Designing a minibinder against a hemerythrin-like protein

The target is a hemerythrin-like domain-containing protein from Noviherbaspirillum.

Target sequence: MLNTTWPSDEPLGVIALDRLHDDLFGMLDKLSSAQDHEFGNGYIALVQQMEHAFETEERWMEEMDFQSLKVHREQHARVLGALHNVNCRVMNGELGVGREVVRELLPQWFAFHISTMDATLARSMQTMTARAAGIPHPAAAEPLGPH

Starting minibinder: MSELIRKLVERLRENLDNIPEVFEEVKRRGISEEEIIEFAKALRDEYKRTGDLRYWKALGELQYYASENASEEVREFLADVNMEFLDLYFERLD

The two are predicted to dock like this:
Amino acid sequence: MLNTTWPSDEPLGVIALDRLHDDLFGMLDKLSSAQDHEFGNGYIALVQQMEHAFETEERWMEEMDFQSLKVHREQHARVLGALHNVNCRVMNGELGVGREVVRELLPQWFAFHISTMDATLARSMQTMTARAAGIPHPAAAEPLGPH
Amino acid sequence: MSELIRKLVERLRENLDNIPEVFEEVKRRGISEEEIIEFAKALRDEYKRTGDLRYWKALGELQYYASENASEEVREFLADVNMEFLDLYFERLD
């Protein structure tokens, strides 16, 4: 499939990381079509899952002594702070703001974040996994989709 | 700002549906790290001026290009610009 909307929504090749991303996109998809009475709770659940995903990524980066941890963690913190501010507006009845964030902002931000920062993390994780198992690993093992 | 980047930004200003075409040309020609930085700054300025989220989409295409073609320092600069878009987006909501 040709994807002209987001430059990188393909798997990164690390199962645990790809599962975190799949869960988040699944929640975004559900929330983007949620009824008004479900939206507030769904938004909170999405933010909580993002916090979980980011904490998991940061824990991996800490265990790896990953060089870009500081910048990666800062980007996570900045987007979460913005999402918590939006949650306050959603709780005050501004569902339109929350819906725009879910439908427009977050899919764009995730696609970019995954294709840049998480892709680098995934490559480092693959290298470390292959080295620990004693298996030679290609330096650029990131298959692009068939398109 | 280089002549190439000025031209590409103008093509986006004329019609943001040109994003795929512009970034196909970026891939084909290759652009320098200095040009990547200039392009990111121009996209930020256009987003600030227009509020059009498609300039954020264009930044994402540039970040993807940089992930394959630029140093970590340049990629980190683009991540900072991405965060500026986030800030500007929320300023607009008020």
């Amino acid at each position: 499939m040709l994807n002209t909307t987001w430059p990188s929504d393909e798997p990164l090749g690390v199962i645990a990381l790809d599962r975190l991303h799949d869960d988040l996109f699944g929640m975004l998809d559900k929330l983007s079509s949620a009824q008004d009475h479900e939206f507030g709770n769904g938004y909170i659940a999405l933010v909580q899952q993002m916090e979980h995903a980011f904490e998991t990524e940061e824990r991996w980066m800490e265990e790896m002594d990953f060089q870009s941890l500081k910048v990666h963690r800062e980007q996570h913190a900045r987007v979460l702070g913005a999402l918590h501010n939006v949650n306050c507006r959603v709780m005050n009845g501004e569902l339109g703001v929350g819906r725009e964030v879910v439908r427009e902002l977050l899919p764009q931000w995730f696609a970019f974040h995954i294709s840049t920062m998480d892709a680098t993390l995934a490559r480092s994780m693959q290298t470390m996994t292959a080295r620990a198992a004693g298996i030679p690993h290609p330096a650029a093992a990131e298959p692009l989709g068939p398109h | 700002m280089s002549e190439l980047i000025r031209k590409l930004v103008e093509r986006l200003r004329e019609n943001l549906d040109n994003i795929p075409e512009v970034f196909e040309e970026v891939k084909r020609r290759g652009i320098s790290e200095e040009e990547i930085i200039e392009f990111a700054k121009a996209l930020r300025d256009e987003y600030k001026r227009t509020g059009d989220l498609r300039y954020w989409k264009a930044l994402g295409e540039l970040q993807y290009y940089a992930s394959e073609n630029a140093s970590e320092e340049v990629r980190e600069f683009l991540a900072d610009v991405n965060m500026e878009f986030l800030d500007l987006y929320f300023e607009r909501l008020d």

All structures and binding effects described here, however plausible, are computed predictions rather than measurements.

The first trial makes the replacements E72K and M83Y in the binder's fifth helix. Neither old residue has assignable contacts, since the starting design cannot be placed reliably on the target. Think of the pair as a predicted downgrade to binding. The variant's placement is also uncertain, so contacts offer no explanation, and the starting design remains the current lead.

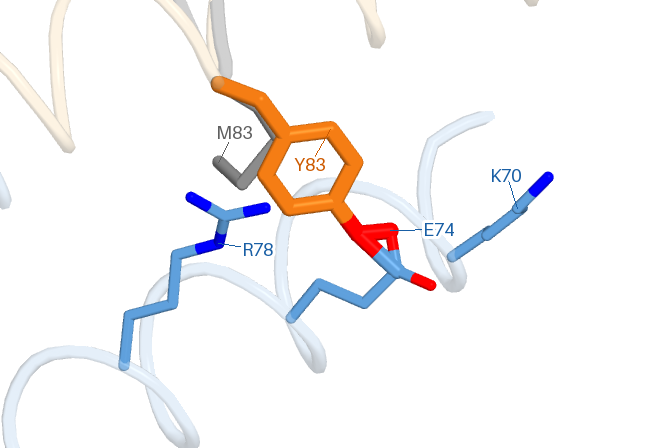
M83Y near target K70, E74 and R78, with the old binder laid onto the new pose, the old side chain gray, the new one orange and target residues blue. Each close-up shows one of several predicted models, with close polar atoms joined by dashes; the text follows the consensus of the predictions, so the two can differ.

The second trial combines G60V in the fourth helix with M83N, again with no reliable prior contacts. Predicted binding is better than that of the current lead, and both replacements are carried forward. The binder now has a defined pose, with V60 against target A111 and N83 against target R78. Valine may steady the helix and asparagine may suit a polar neighbour, but their contributions cannot be separated.

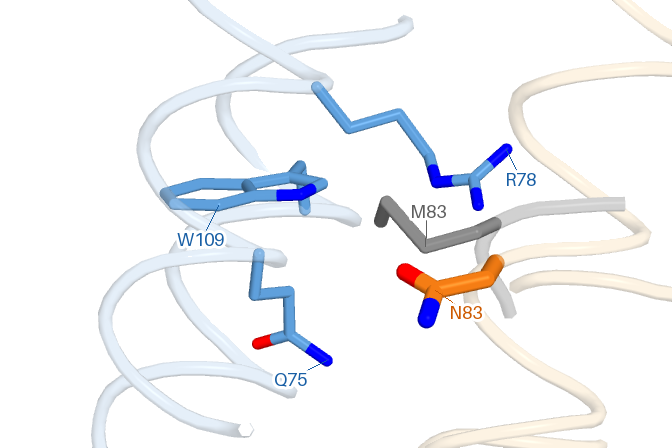
M83N with target Q75, R78 and W109.

The third trial, N82Q, lengthens a fifth-helix side chain that rests on target F112. Introducing it is expected to raise binding, and it is kept. Q82 touches target W109 as well as F112, although binder L86 loses target V79. The extra methylene probably lets the amide span both aromatic residues.

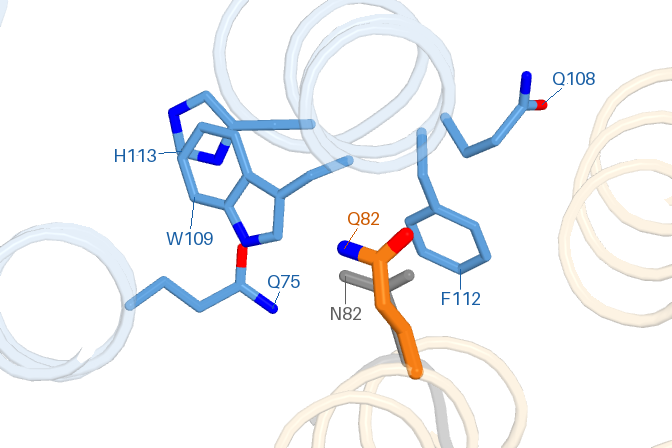
N82Q with target Q75, Q108, W109, F112 and H113.

The fourth trial makes E76F in the same helix, where the glutamate has no persistent target contact. This counts as a predicted upgrade and joins the current lead. F76 lies against target V71 and M117, suggesting that the ring finds a hydrophobic patch that a carboxylate could not use.

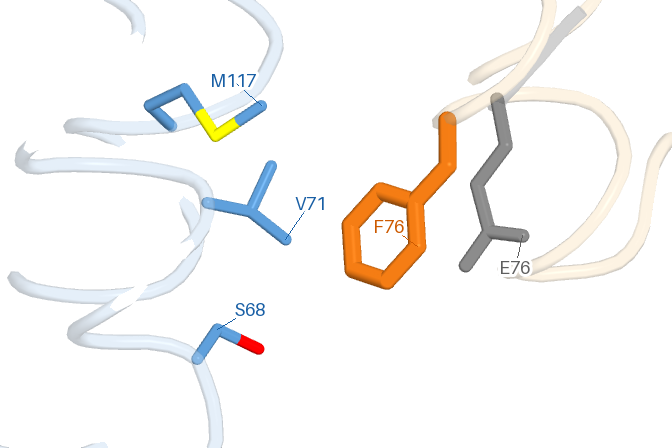
E76F with target S68, V71 and M117.

The fifth trial combines K57L and E68T in the fourth helix with L93D in the fifth. Beforehand, K57 rests on target Q108, E68 grazes target L144, and L93 lies against target R89. Computed binding is far worse than that of the current lead. L57 touches target L2 and N3 and hydrogen-bonds through its backbone to Q108, while T68 has no stable partner. D93 forms a salt bridge with target R89, but binder D94 loses its own. The aspartates may compete for one arginine, and new packing by binder L86 and F90 apparently fails to compensate, though no single replacement can be blamed.

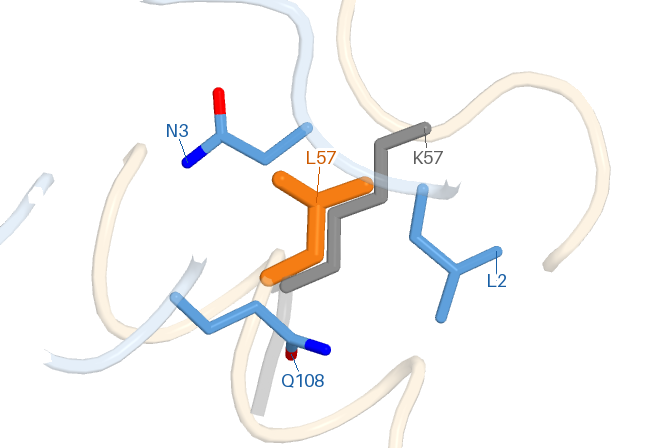
K57L with target L2, N3 and Q108.

The sixth trial pairs E68Q, at the glutamate grazing target L144, with L78F, at a fifth-helix leucine touching target F112. Introducing them is predicted to lower binding sharply, and neither is kept. Q68 makes no lasting contact, while F78 still meets target F112. The binder moves, gaining fourth-helix contacts but separating its F76 from target M117. Crowding by the larger ring is a possible cause, although it is not tested alone.

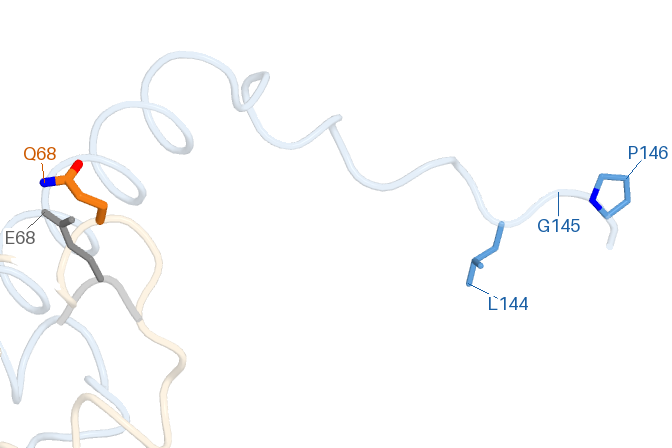
E68Q with target L144, G145 and P146.

The seventh trial makes Q63H in the fourth helix and Q82E and L86Q in the fifth. Q63 touches target F112 and T116, Q82 touches target W109 and F112, and L86 touches target R78 and L105. Think of the set as a large predicted downgrade, which leaves the current lead in place. In an altered pose H63 keeps the same partners, while E82 hydrogen-bonds to target Q75 and Q86 to the backbone of target R78. These two positions give up packing on target W109 and L105, so polar bonds may be a poor exchange for covering hydrophobic surface. Binder Y89 also loses its hydrogen bond to target E100.

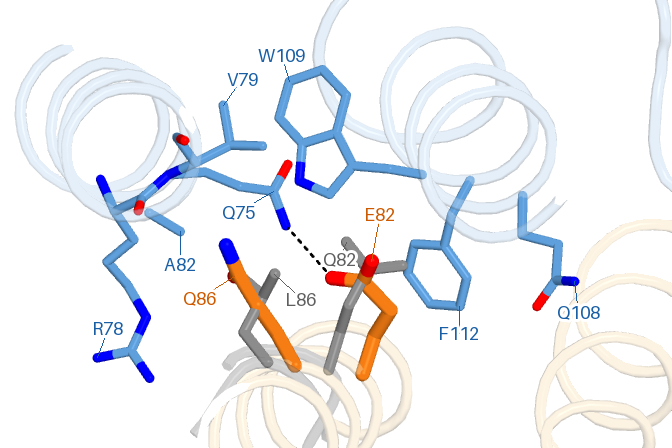
Q82E and L86Q with target Q75, R78, V79, A82, Q108, W109 and F112.

The eighth trial alters the fourth helix with V60G, Y64K and S67L. V60 sits against target Q108 and A111, Y64 against target S115 and P146, and S67 only brushes target S115. Modelled binding is far better than that of the current lead, and all three are carried forward. The binder resettles, with L67 against target W6, F112 and S115, K64 along target W6 and P7, and G60 making only light contact. Binder W56 gains hydrogen bonds with target E104 and Q108, and binder K57 a salt bridge with E104. Leucine plausibly fills an aromatic recess while the restored glycine allows a closer approach, but the credit belongs to the set.

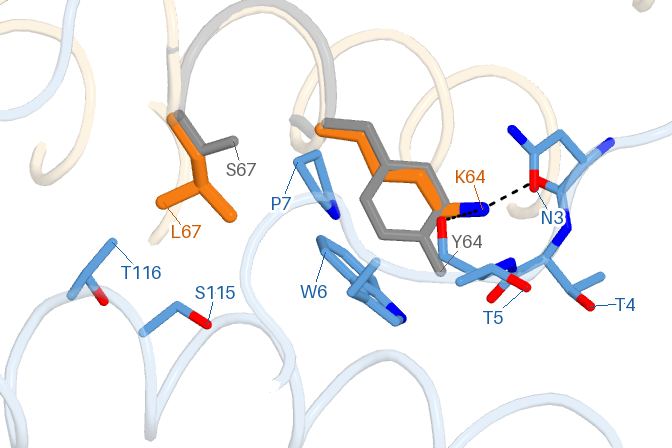
Y64K and S67L with target N3, T4, T5, W6, P7, S115 and T116, the old binder laid onto the new pose.

The ninth trial makes Q63E and N83Q. Q63 now touches target W6 and F112, while N83 hydrogen-bonds to target Q75 and W109 and rests on R78. Introducing the pair is expected to leave binding about the same, and it is not adopted. E63 keeps both aromatic partners, and Q83 keeps the bond to target W109 but only packs against Q75. Binder D80 trades a hydrogen bond to target Q75 for a salt bridge with R78, so small gains and losses may cancel.

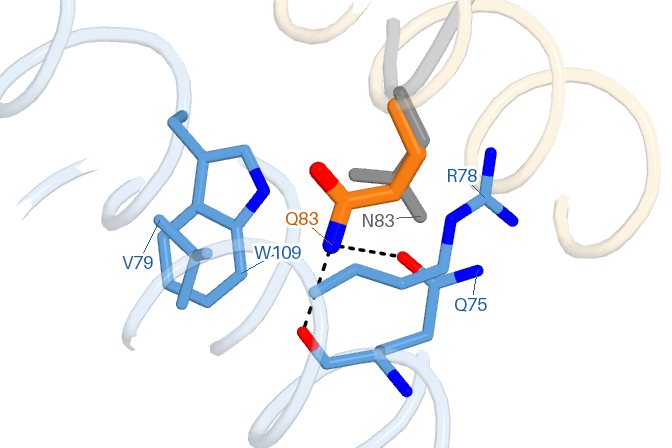
N83Q with target Q75, R78, V79 and W109.

The tenth trial, L86F, enlarges a residue lying on target L105 and W109. Think of it as neutral for predicted binding, so the leucine stays. F86 additionally reaches target A82 and L106. The site seems to accept either hydrophobic side chain without rewarding extra bulk.

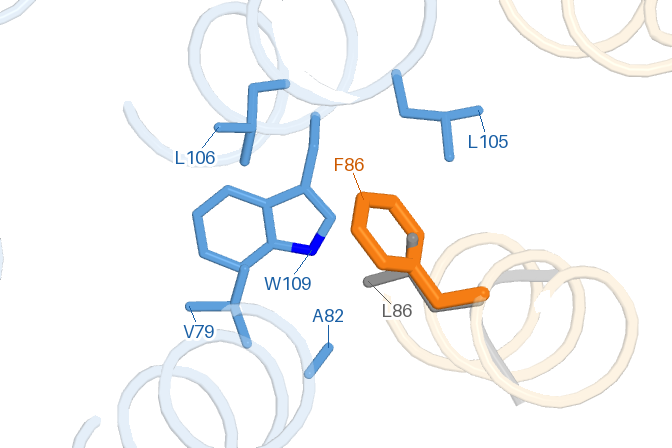
L86F with target V79, A82, L105, L106 and W109.

The eleventh trial, D94Q, changes the binder's terminal loop residue, which forms a salt bridge with target R89. Predicted binding is on par with that of the current lead, which is retained. Q94 only skims the arginine. The bridge may be worth little, as is common for ion pairs at flexible chain ends.

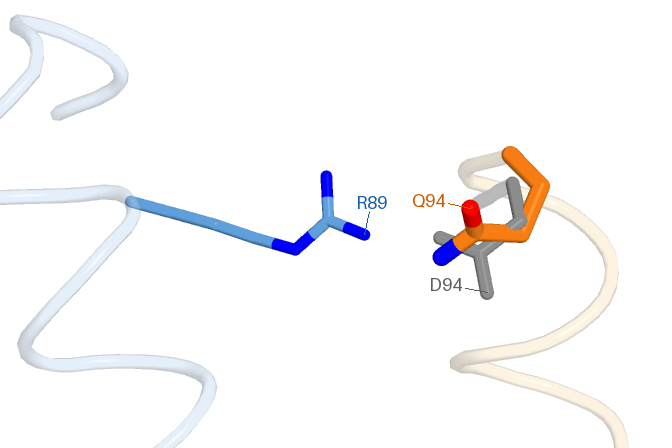
D94Q with target R89.

The twelfth trial makes A79H at a fifth-helix alanine touching target F112. Introducing it is predicted to leave binding essentially unchanged, and the current lead stands. H79 hydrogen-bonds to target Q75 and H113 and meets W109, F112 and M117, while binder E68 loses target P7. The cost of removing water from a polar ring may offset the richer contacts.

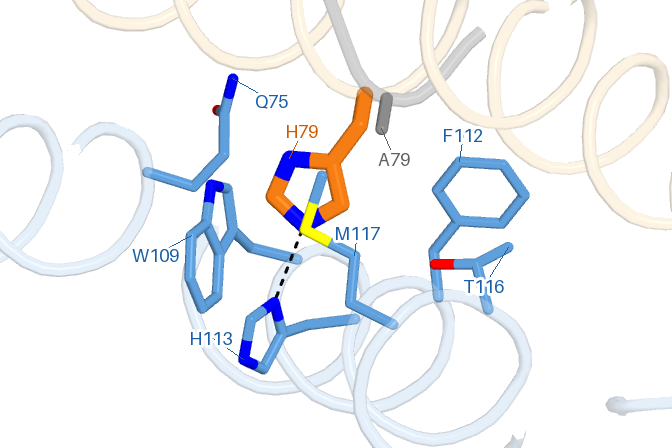
A79H with target Q75, W109, F112, H113, T116 and M117.

The thirteenth trial, L93Q, replaces a leucine resting on target R89 and V97. It is a neutral replacement for computed binding and is not kept. Q93 still touches target V97, and its backbone hydrogen-bonds to R89. This position near the helix end apparently tolerates an uncharged polar residue.

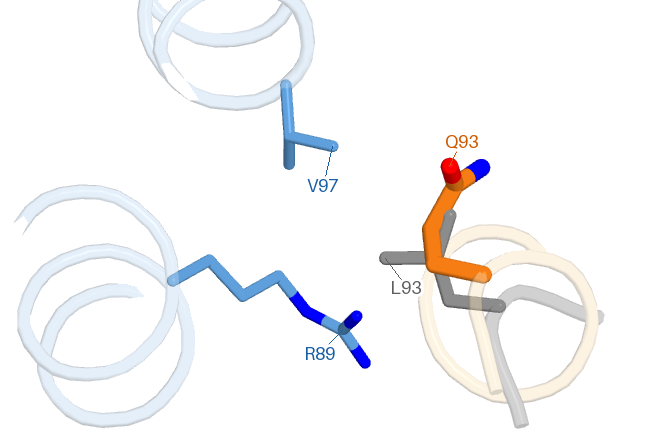
L93Q with target R89 and V97.

The fourteenth trial makes R75F in the fifth helix, where the arginine lies against target T116. Predicted binding is far worse than that of the current lead. F75 reaches target M117 as well as T116, but the binder moves and its W56 loses the hydrogen bonds with target E104 and Q108. The local gain seems to come at the expense of a favorable arrangement elsewhere.

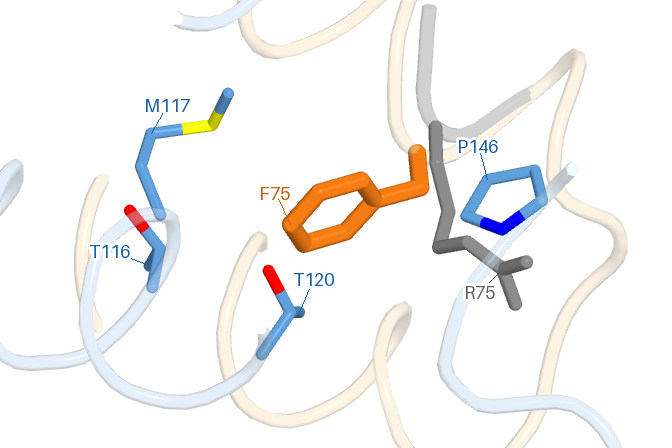
R75F with target T116, M117, T120 and P146, the old binder laid onto the new pose.

The fifteenth trial combines A79H with F90V, both in the fifth helix. A79 touches target F112, and F90 covers target A82, N85 and V86. Introducing the pair is expected to raise binding, and both are kept. H79 makes the same contacts as in the twelfth trial, and V90 retains target A82 and N85. Binder L53 gains target L105, D80 a salt bridge with target R78, and N83 a hydrogen bond to the backbone of target Q75. Since A79H alone is neutral, the gain appears to need F90V, by itself or with the histidine. The smaller side chain perhaps lets the helix seat more closely.

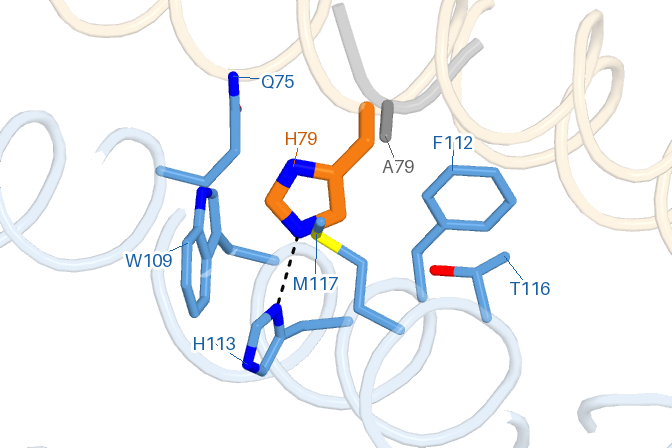
A79H with target Q75, W109, F112, H113, T116 and M117.

This design is the best overall, with a confidently modelled interface and far better predicted binding than the start. It carries Y64K, S67L, E76F, A79H, N82Q, M83N and F90V.

Final minibinder: MSELIRKLVERLRENLDNIPEVFEEVKRRGISEEEIIEFAKALRDEYKRTGDLRYWKALGELQKYALENASEEVRFFLHDVQNEFLDLYVERLD

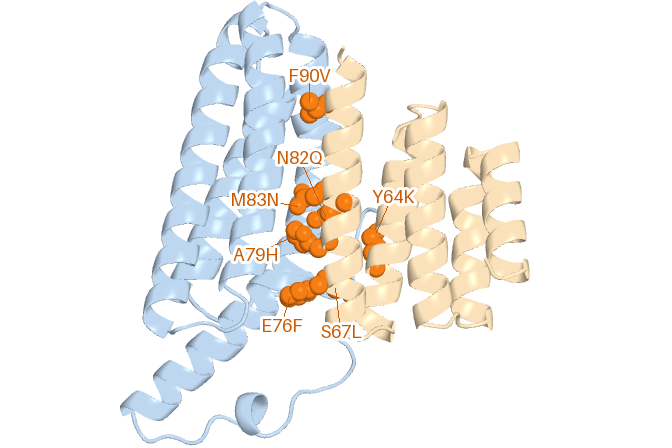
The whole final complex, with the target pale blue, the binder pale orange and side chains that differ from the start as orange spheres.

The predictions favor a binder whose fourth and fifth helices cover target W6, L105, W109, F112 and M117. On the binder, that means hydrophobic side chains at 67, 76, 78 and 86, tryptophan at 56, and a glutamine at 82 long enough to reach two aromatic rings. Polar partners surround this core: binder K57 pairs with target E104, D80 and D87 with target R78, and N83 with target Q75 and W109. A compact valine at binder position 90 is favored alongside histidine at 79, whereas 93 and 94 each tolerate glutamine. The predictions disfavor phenylalanine at 75 and, with less certain attribution, combinations that enlarge 78, charge 82 while making 86 polar, or add an acid at 93. Added contacts are not enough in themselves, especially when they displace those already holding the helices against the target.